Engineer: A cysteine, lying against a binder phenylalanine, marks this helical site on the mitochondrial import inner membrane translocase subunit from Cryptosporidium.

The target sequence is: MTKLEKEEDSTIKEVQTILKTAVTQIMNNEVRKVCFEQCFQSKKSHSPLNRFDHQCLSRCMDKMFHAHSIVEQATIEKVKDLGSSENVQNI

The starting minibinder, 65 residues long, is: MFEEILKLAKKAKDVEEVLDVADEVAEDTIEELSKKGDDEETKRFAKLFLIFFFLGFLIVKTILS

Analyst: Every structure here is predicted, and each verdict on binding is computed from those structures rather than measured.

Engineer: What happens with lysine in place of the binder's Leu6 and isoleucine in place of Thr42?

Analyst: Leu6, in helix 1, touches target Gln16, and Thr42, in helix 3, rests on target Ala67. The predicted effect is strongly negative. No reliable pose emerges, so neither mutation can be singled out, though isoleucine may crowd the close approach to Ala67. The starting design remains the current lead.

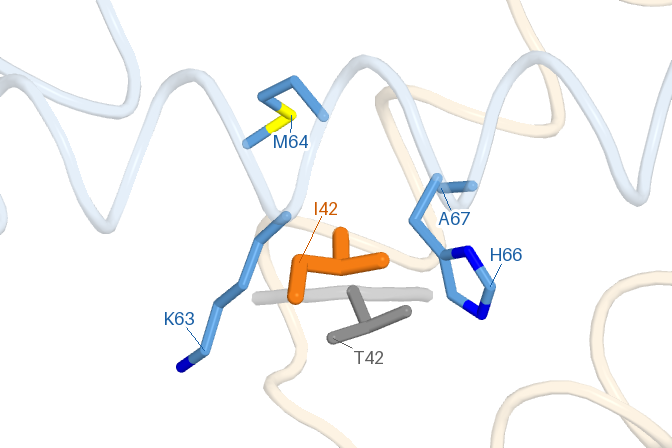
Isoleucine in place of Thr42 near target Lys63, Met64, His66 and Ala67, with the old side chain gray, the new one orange and target residues blue. Only one of the repeated predictions is pictured each time, with dashes for its possible hydrogen bonds; a bond that most other predictions lack is treated as absent in the text.

Engineer: And alanine in place of Lys11, with leucine in place of Phe49?

Analyst: Lys11, in helix 1, touches target Val79 and Leu82 and hydrogen-bonds to the Val79 backbone. Phe49, in helix 3, nestles among target Met27, Met64, Ala67, His68 and Val71. This variant is much less likely to bind, by the model, and its placement is uncertain. Alanine cannot make that hydrogen bond, and leucine probably underfills the largely nonpolar pocket.

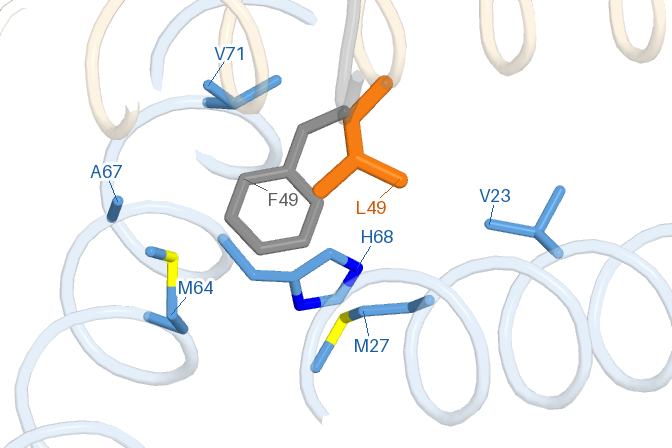
Leucine in place of Phe49, among target Met27, Met64, His68 and Val71.

Engineer: What about tyrosine in place of Phe49, plus phenylalanine in place of Asp38?

Analyst: Phe49 occupies that same pocket, while Asp38, in a loop, has no consistent target partner. The pair is predicted to destabilize the complex severely, leaving no trustworthy pose. Burying a hydroxyl may be costly, or the loop may need its aspartate.

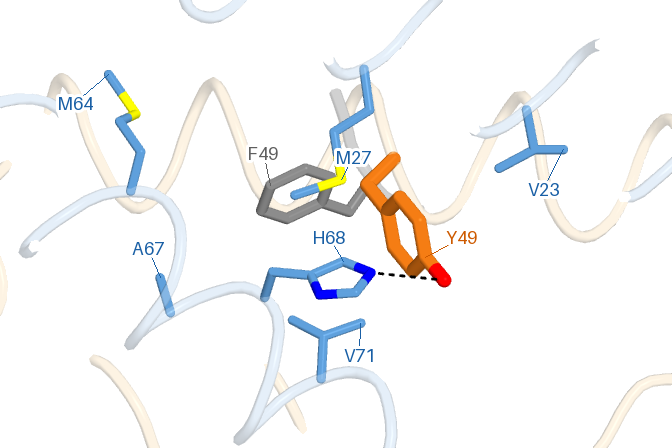
Tyrosine in place of Phe49, with target Met27, Met64, Ala67 and His68.

Engineer: Suppose we have histidine in place of Phe2, phenylalanine in place of Val21, leucine in place of Phe53 and alanine in place of Gly56.

Analyst: Phe2 meets target Lys20, and Phe53 meets target Met27 and His68. Val21 and Gly56 only graze target Lys78 and Leu19, respectively. By the model, binding becomes far less likely. With mutations in every helix and no dependable structure, the cause stays open.

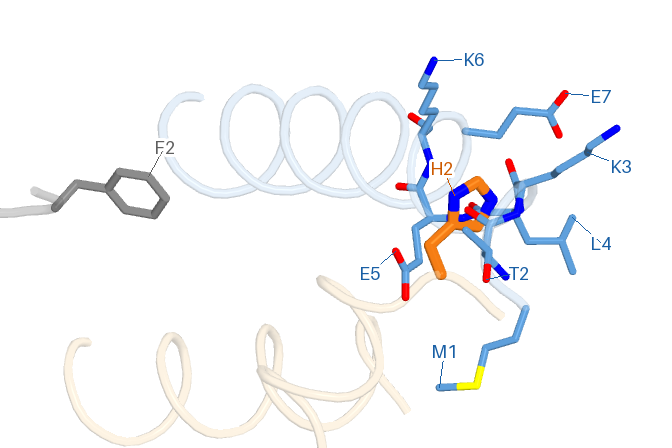
Histidine in place of Phe2, with the variant overlaid on the earlier pose and target Met1 through Glu7 drawn.

Engineer: How about glutamate in place of Gly56 and leucine in place of Val60?

Analyst: Both old residues sit in helix 3 and scarcely reach target Leu19. The predicted effect is strongly positive. Glu56 now lies against target Val23, and Leu60 against Leu19. Binder Met1 gains a backbone hydrogen bond to target Glu72, although binder Asp28 loses its salt bridge to target Lys78. The longer side chains probably close a gap, and replacing glycine may steady the helix. Both mutations pass into the current lead.

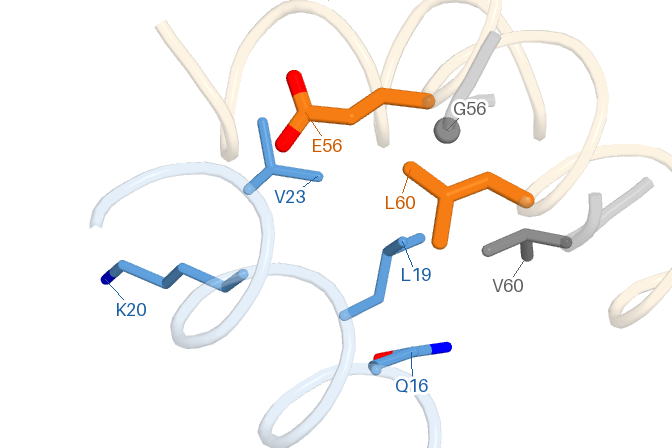
Glutamate in place of Gly56 and leucine in place of Val60, beside target Leu19 and Val23.

Engineer: What does lysine in place of Glu32 do, together with tyrosine in place of Phe45?

Analyst: Glu32, in helix 2, touches target Ile70. Phe45, in helix 3, contacts target Val31, Val34, Lys63, Met64 and that cysteine, Cys60. The variant is predicted to destabilize the complex greatly. Lys32 adds a salt bridge to target Glu77, but Tyr45 leaves Cys60 and Lys63 for target Glu30, and binder Glu56 loses target Val23. The shifted ring may cost more than the new charge pair returns.

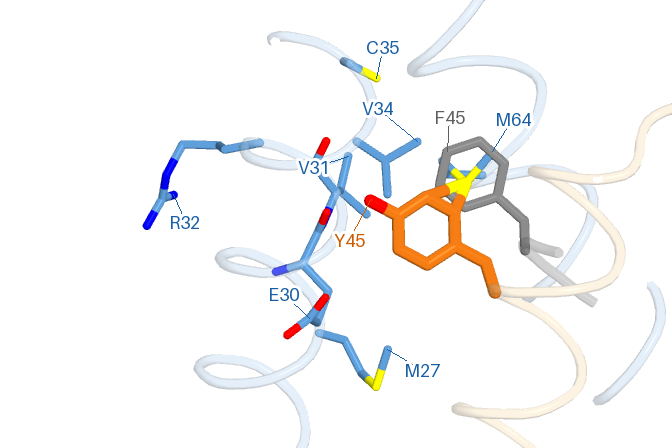
Tyrosine in place of Phe45, near target Glu30, Val31, Val34 and Met64.

Engineer: And arginine in place of Met1, with leucine in place of Phe52?

Analyst: The binder's N-terminal Met1 lies on target Val71, Glu72 and Thr75. Phe52, in helix 3, covers target Val23, Ile26 and Met27. The model makes this variant much less likely to bind and cannot place it reliably. Plausibly, arginine's charge suits its niche poorly, or leucine covers too little of the hydrophobic patch.

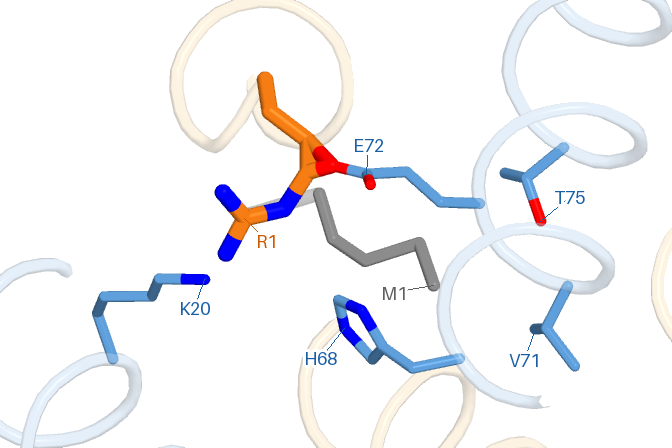
Arginine in place of Met1, near target His68, Val71, Glu72 and Thr75.

Engineer: What if arginine in place of Met1 comes with methionine in place of Lys11?

Analyst: Met1 has the contacts just described, while Lys11 bonds to the target's Val79 backbone and touches its Leu82 and Gly83. The predicted effect is large and negative, again without a settled pose. Arginine is the shared suspect, but it never appears alone, and methionine cannot supply lysine's hydrogen bond.

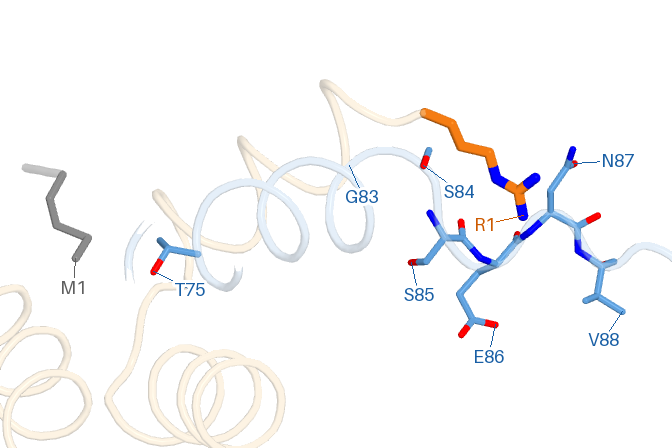
Arginine in place of Met1, with the variant overlaid on the earlier pose and target Thr75 and Gly83 through Val88 drawn.

Engineer: Consider isoleucine in place of both Lys7 and Glu17, and aspartate in place of both Glu24 and Phe52.

Analyst: Lys7 touches target Val79, Glu17 touches target Leu82, Glu24 forms a salt bridge with target Lys78, and Phe52 covers its hydrophobic patch. Together these mutations are predicted to destabilize the complex sharply. There is no credible pose to inspect, but a carboxylate facing target Ile26 and Met27 is a likely liability.

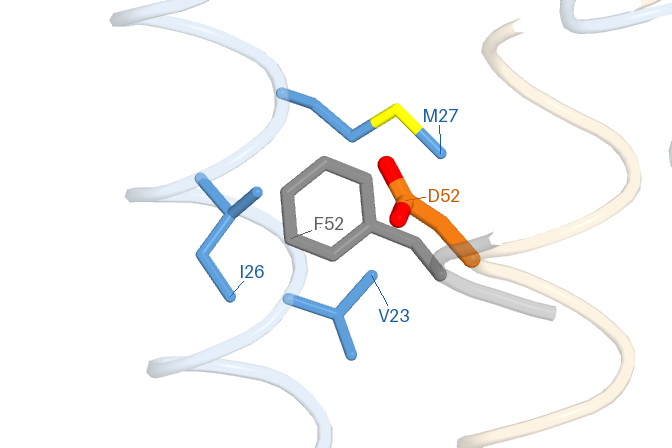
Aspartate in place of Phe52, with target Val23, Ile26 and Met27.

Engineer: What comes of glutamate in place of the binder's Leu19 and lysine in place of Ile51?

Analyst: They sit in helices 2 and 3, and neither keeps contact with the target. The variant is more likely to bind, by the model, and becomes the current lead. The new residues also stay off the interface, yet binder Glu41 gains a hydrogen bond to target Gln38, and binder Lys11 and Phe49 regain packing against target Val79 and Val71, respectively. The benefit seems indirect, perhaps because charges suit exposed positions.

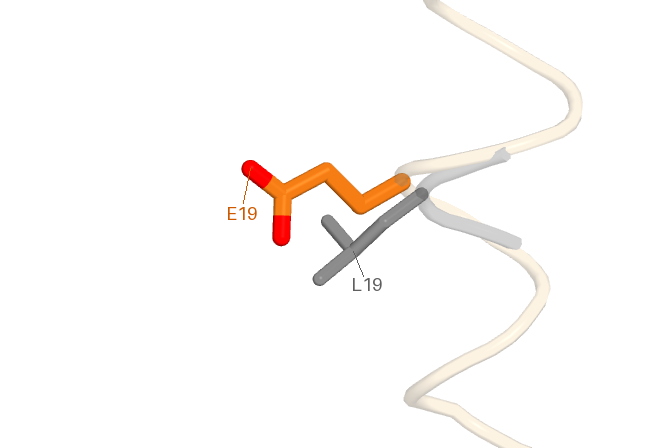
Glutamate in place of binder Leu19, with no target residue near enough to draw.

Engineer: And tyrosine in place of Phe2, with aspartate in place of Val21?

Analyst: Phe2, in helix 1, leans on target Gln16 and Lys20, and Val21, in helix 2, on target Lys78 and Leu82. The predicted effect is heavily negative. Tyr2 makes a backbone hydrogen bond to Gln16, and Asp21 pairs with Lys78 but loses Leu82. Binder Lys11 also loses its bond to target Val79. A salt bridge may be a poor trade for nonpolar packing here.

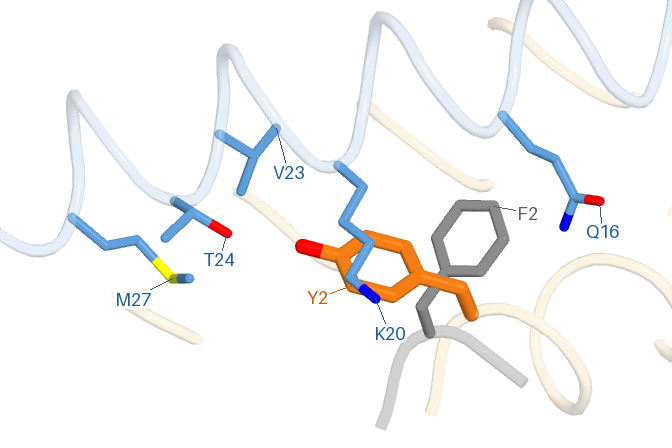
Tyrosine in place of Phe2, beside target Gln16, Lys20 and Val23.

Engineer: How does serine in place of Ala12 fare, with asparagine in place of Lys36?

Analyst: Ala12, in a loop, brushes target Leu82, and Lys36, in helix 2, brushes target His66 and Ile70. The predicted effect is about neutral, so the current lead stays. Both new residues remain marginal, which probably explains the tolerance, although binder Met1 loses target Thr75 and binder Glu41 loses its bond to target Gln38.

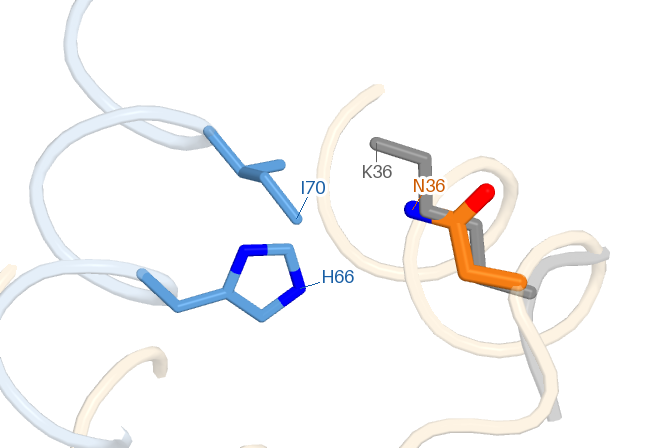
Asparagine in place of Lys36, near target His66 and Ile70.

Engineer: What about leucine in place of Met1 and isoleucine in place of Ala12?

Analyst: Met1 now touches target His68, Val71, Glu72 and Thr75, while Ala12 skims target Leu82. This variant is less likely to bind, by the model. Leu1 preserves methionine's contacts and Ile12 stays peripheral, but the bond from binder Lys11 to target Val79 disappears, as does binder Phe49's contact with target Val71. A branched residue next to Lys11 might disturb the loop.

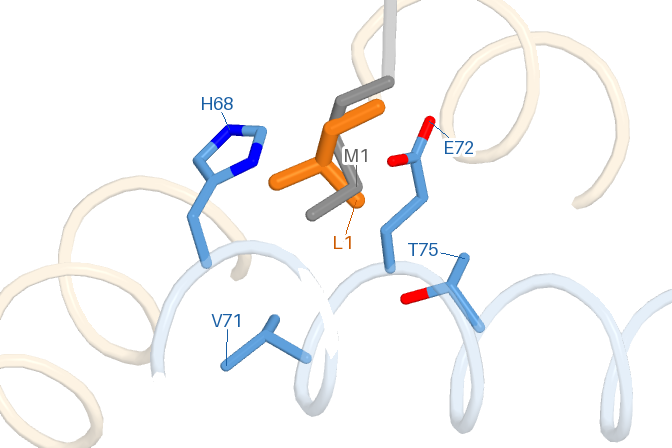
Leucine in place of Met1, with target His68, Val71, Glu72 and Thr75.

Engineer: Take glutamine in place of Leu6, lysine in place of Glu32, tyrosine in place of Phe45 and serine in place of Ile59.

Analyst: In that order, the old residues touch the target at Gln16, Ile70, the Cys60 pocket and Leu19. The combination is predicted to stabilize the complex and becomes the current lead. Gln6 hydrogen-bonds to Gln16, and Ser59 still touches Leu19. Lys32 stretches along target Ile70, Gln73 and Ala74 and pairs with target Glu77. Tyr45 holds on to target Cys60 and Lys63 while hydrogen-bonding to target Gln38. Lys32 and Tyr45 fared badly as a pair earlier, so their value appears to depend on the rest of the binder, perhaps through how the ring is seated.

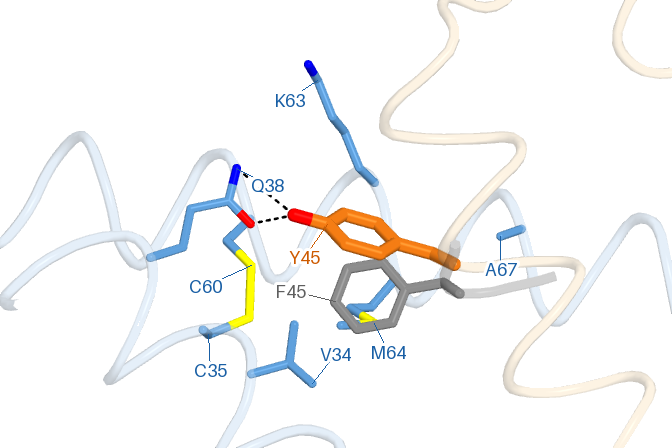
Tyrosine in place of Phe45, among target Val34, Gln38, Cys60, Lys63 and Met64.

Engineer: And asparagine in place of Phe53, with leucine in place of Ser59?

Analyst: From helix 3, Phe53 reaches target Thr75 and Ser59 reaches target Leu19. The predicted effect is very negative. Asn53 hydrogen-bonds to Thr75 and Leu59 retains Leu19, but binder Met1 and Glu41 lose their hydrogen bonds to the target. Earlier leads carried the similar isoleucine at position 59, so losing the aromatic ring seems the likelier cause.

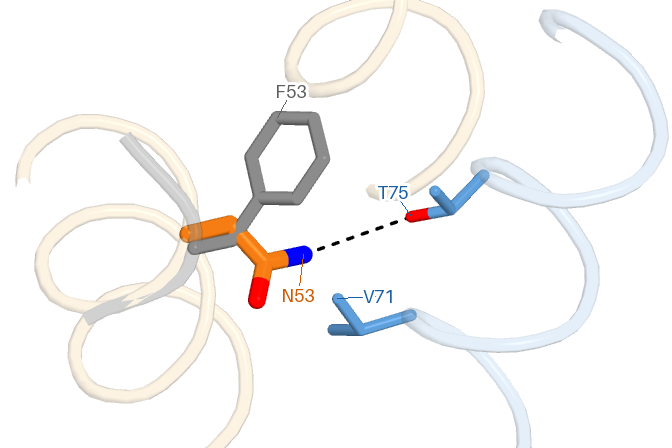
Asparagine in place of Phe53, beside target Val71 and Thr75.

Engineer: What of phenylalanine in place of Leu48 and aspartate in place of Glu56?

Analyst: Also in helix 3, Leu48 touches target Glu30 and Glu56 touches target Val23. The variant is predicted to destabilize the complex substantially. Both contacts survive and Phe48 adds target Met64, but binder Tyr45 loses target Cys60. The new ring may displace its neighbour, and aspartate favors helices less than glutamate does.

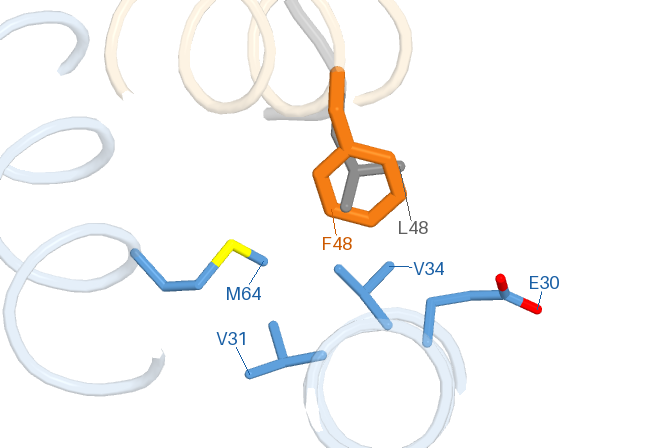
Phenylalanine in place of Leu48, near target Glu30, Val31, Val34 and Met64.

Engineer: Which design comes out best overall?

Analyst: The one carrying Gln6, Glu19, Lys32, Tyr45, Lys51, Glu56, Ser59 and Leu60. By the model, it is far more likely to bind than the starting design, and its interface is predicted with confidence.

Its sequence is: MFEEIQKLAKKAKDVEEVEDVADEVAEDTIEKLSKKGDDEETKRYAKLFLKFFFLEFLSLKTILS

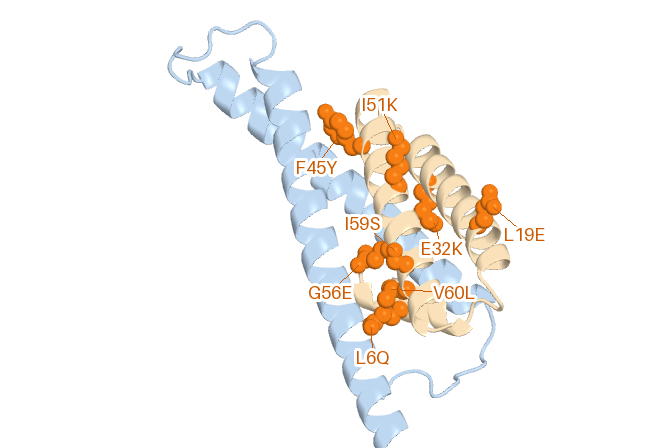
The whole final complex, with the target pale blue, the binder pale orange and side chains that differ from the start as orange spheres.

Engineer: So what does this target want from a binder?

Analyst: The predictions favor an aromatic face on helix 3: Tyr45 seated against target Cys60 and Met64, Phe49 between target Met27 and Ala67, Phe52 over target Ile26, and Phe53 at target Thr75. Further along, they favor side chains long enough to reach target Val23 and Leu19, as Glu56 and Leu60 do.

Around that core, they favor Met1 on target Val71, a nonpolar Val21 by target Leu82, and matched polar partners: Gln6 for target Gln16, Lys11 for the target's Val79 backbone, Lys32 for target Glu77, and Asp39 and Glu41 for target Lys63.

They disfavor variants that shrink the aromatic residues, put a hydroxyl on Phe49, pull the ring at position 45 off the cysteine, or add charge at binder positions 1, 21 or 52. Because the mutations always come in groups, each preference is an inference, but new salt bridges and hydrogen bonds repeatedly fail to rescue variants that lose their established packing.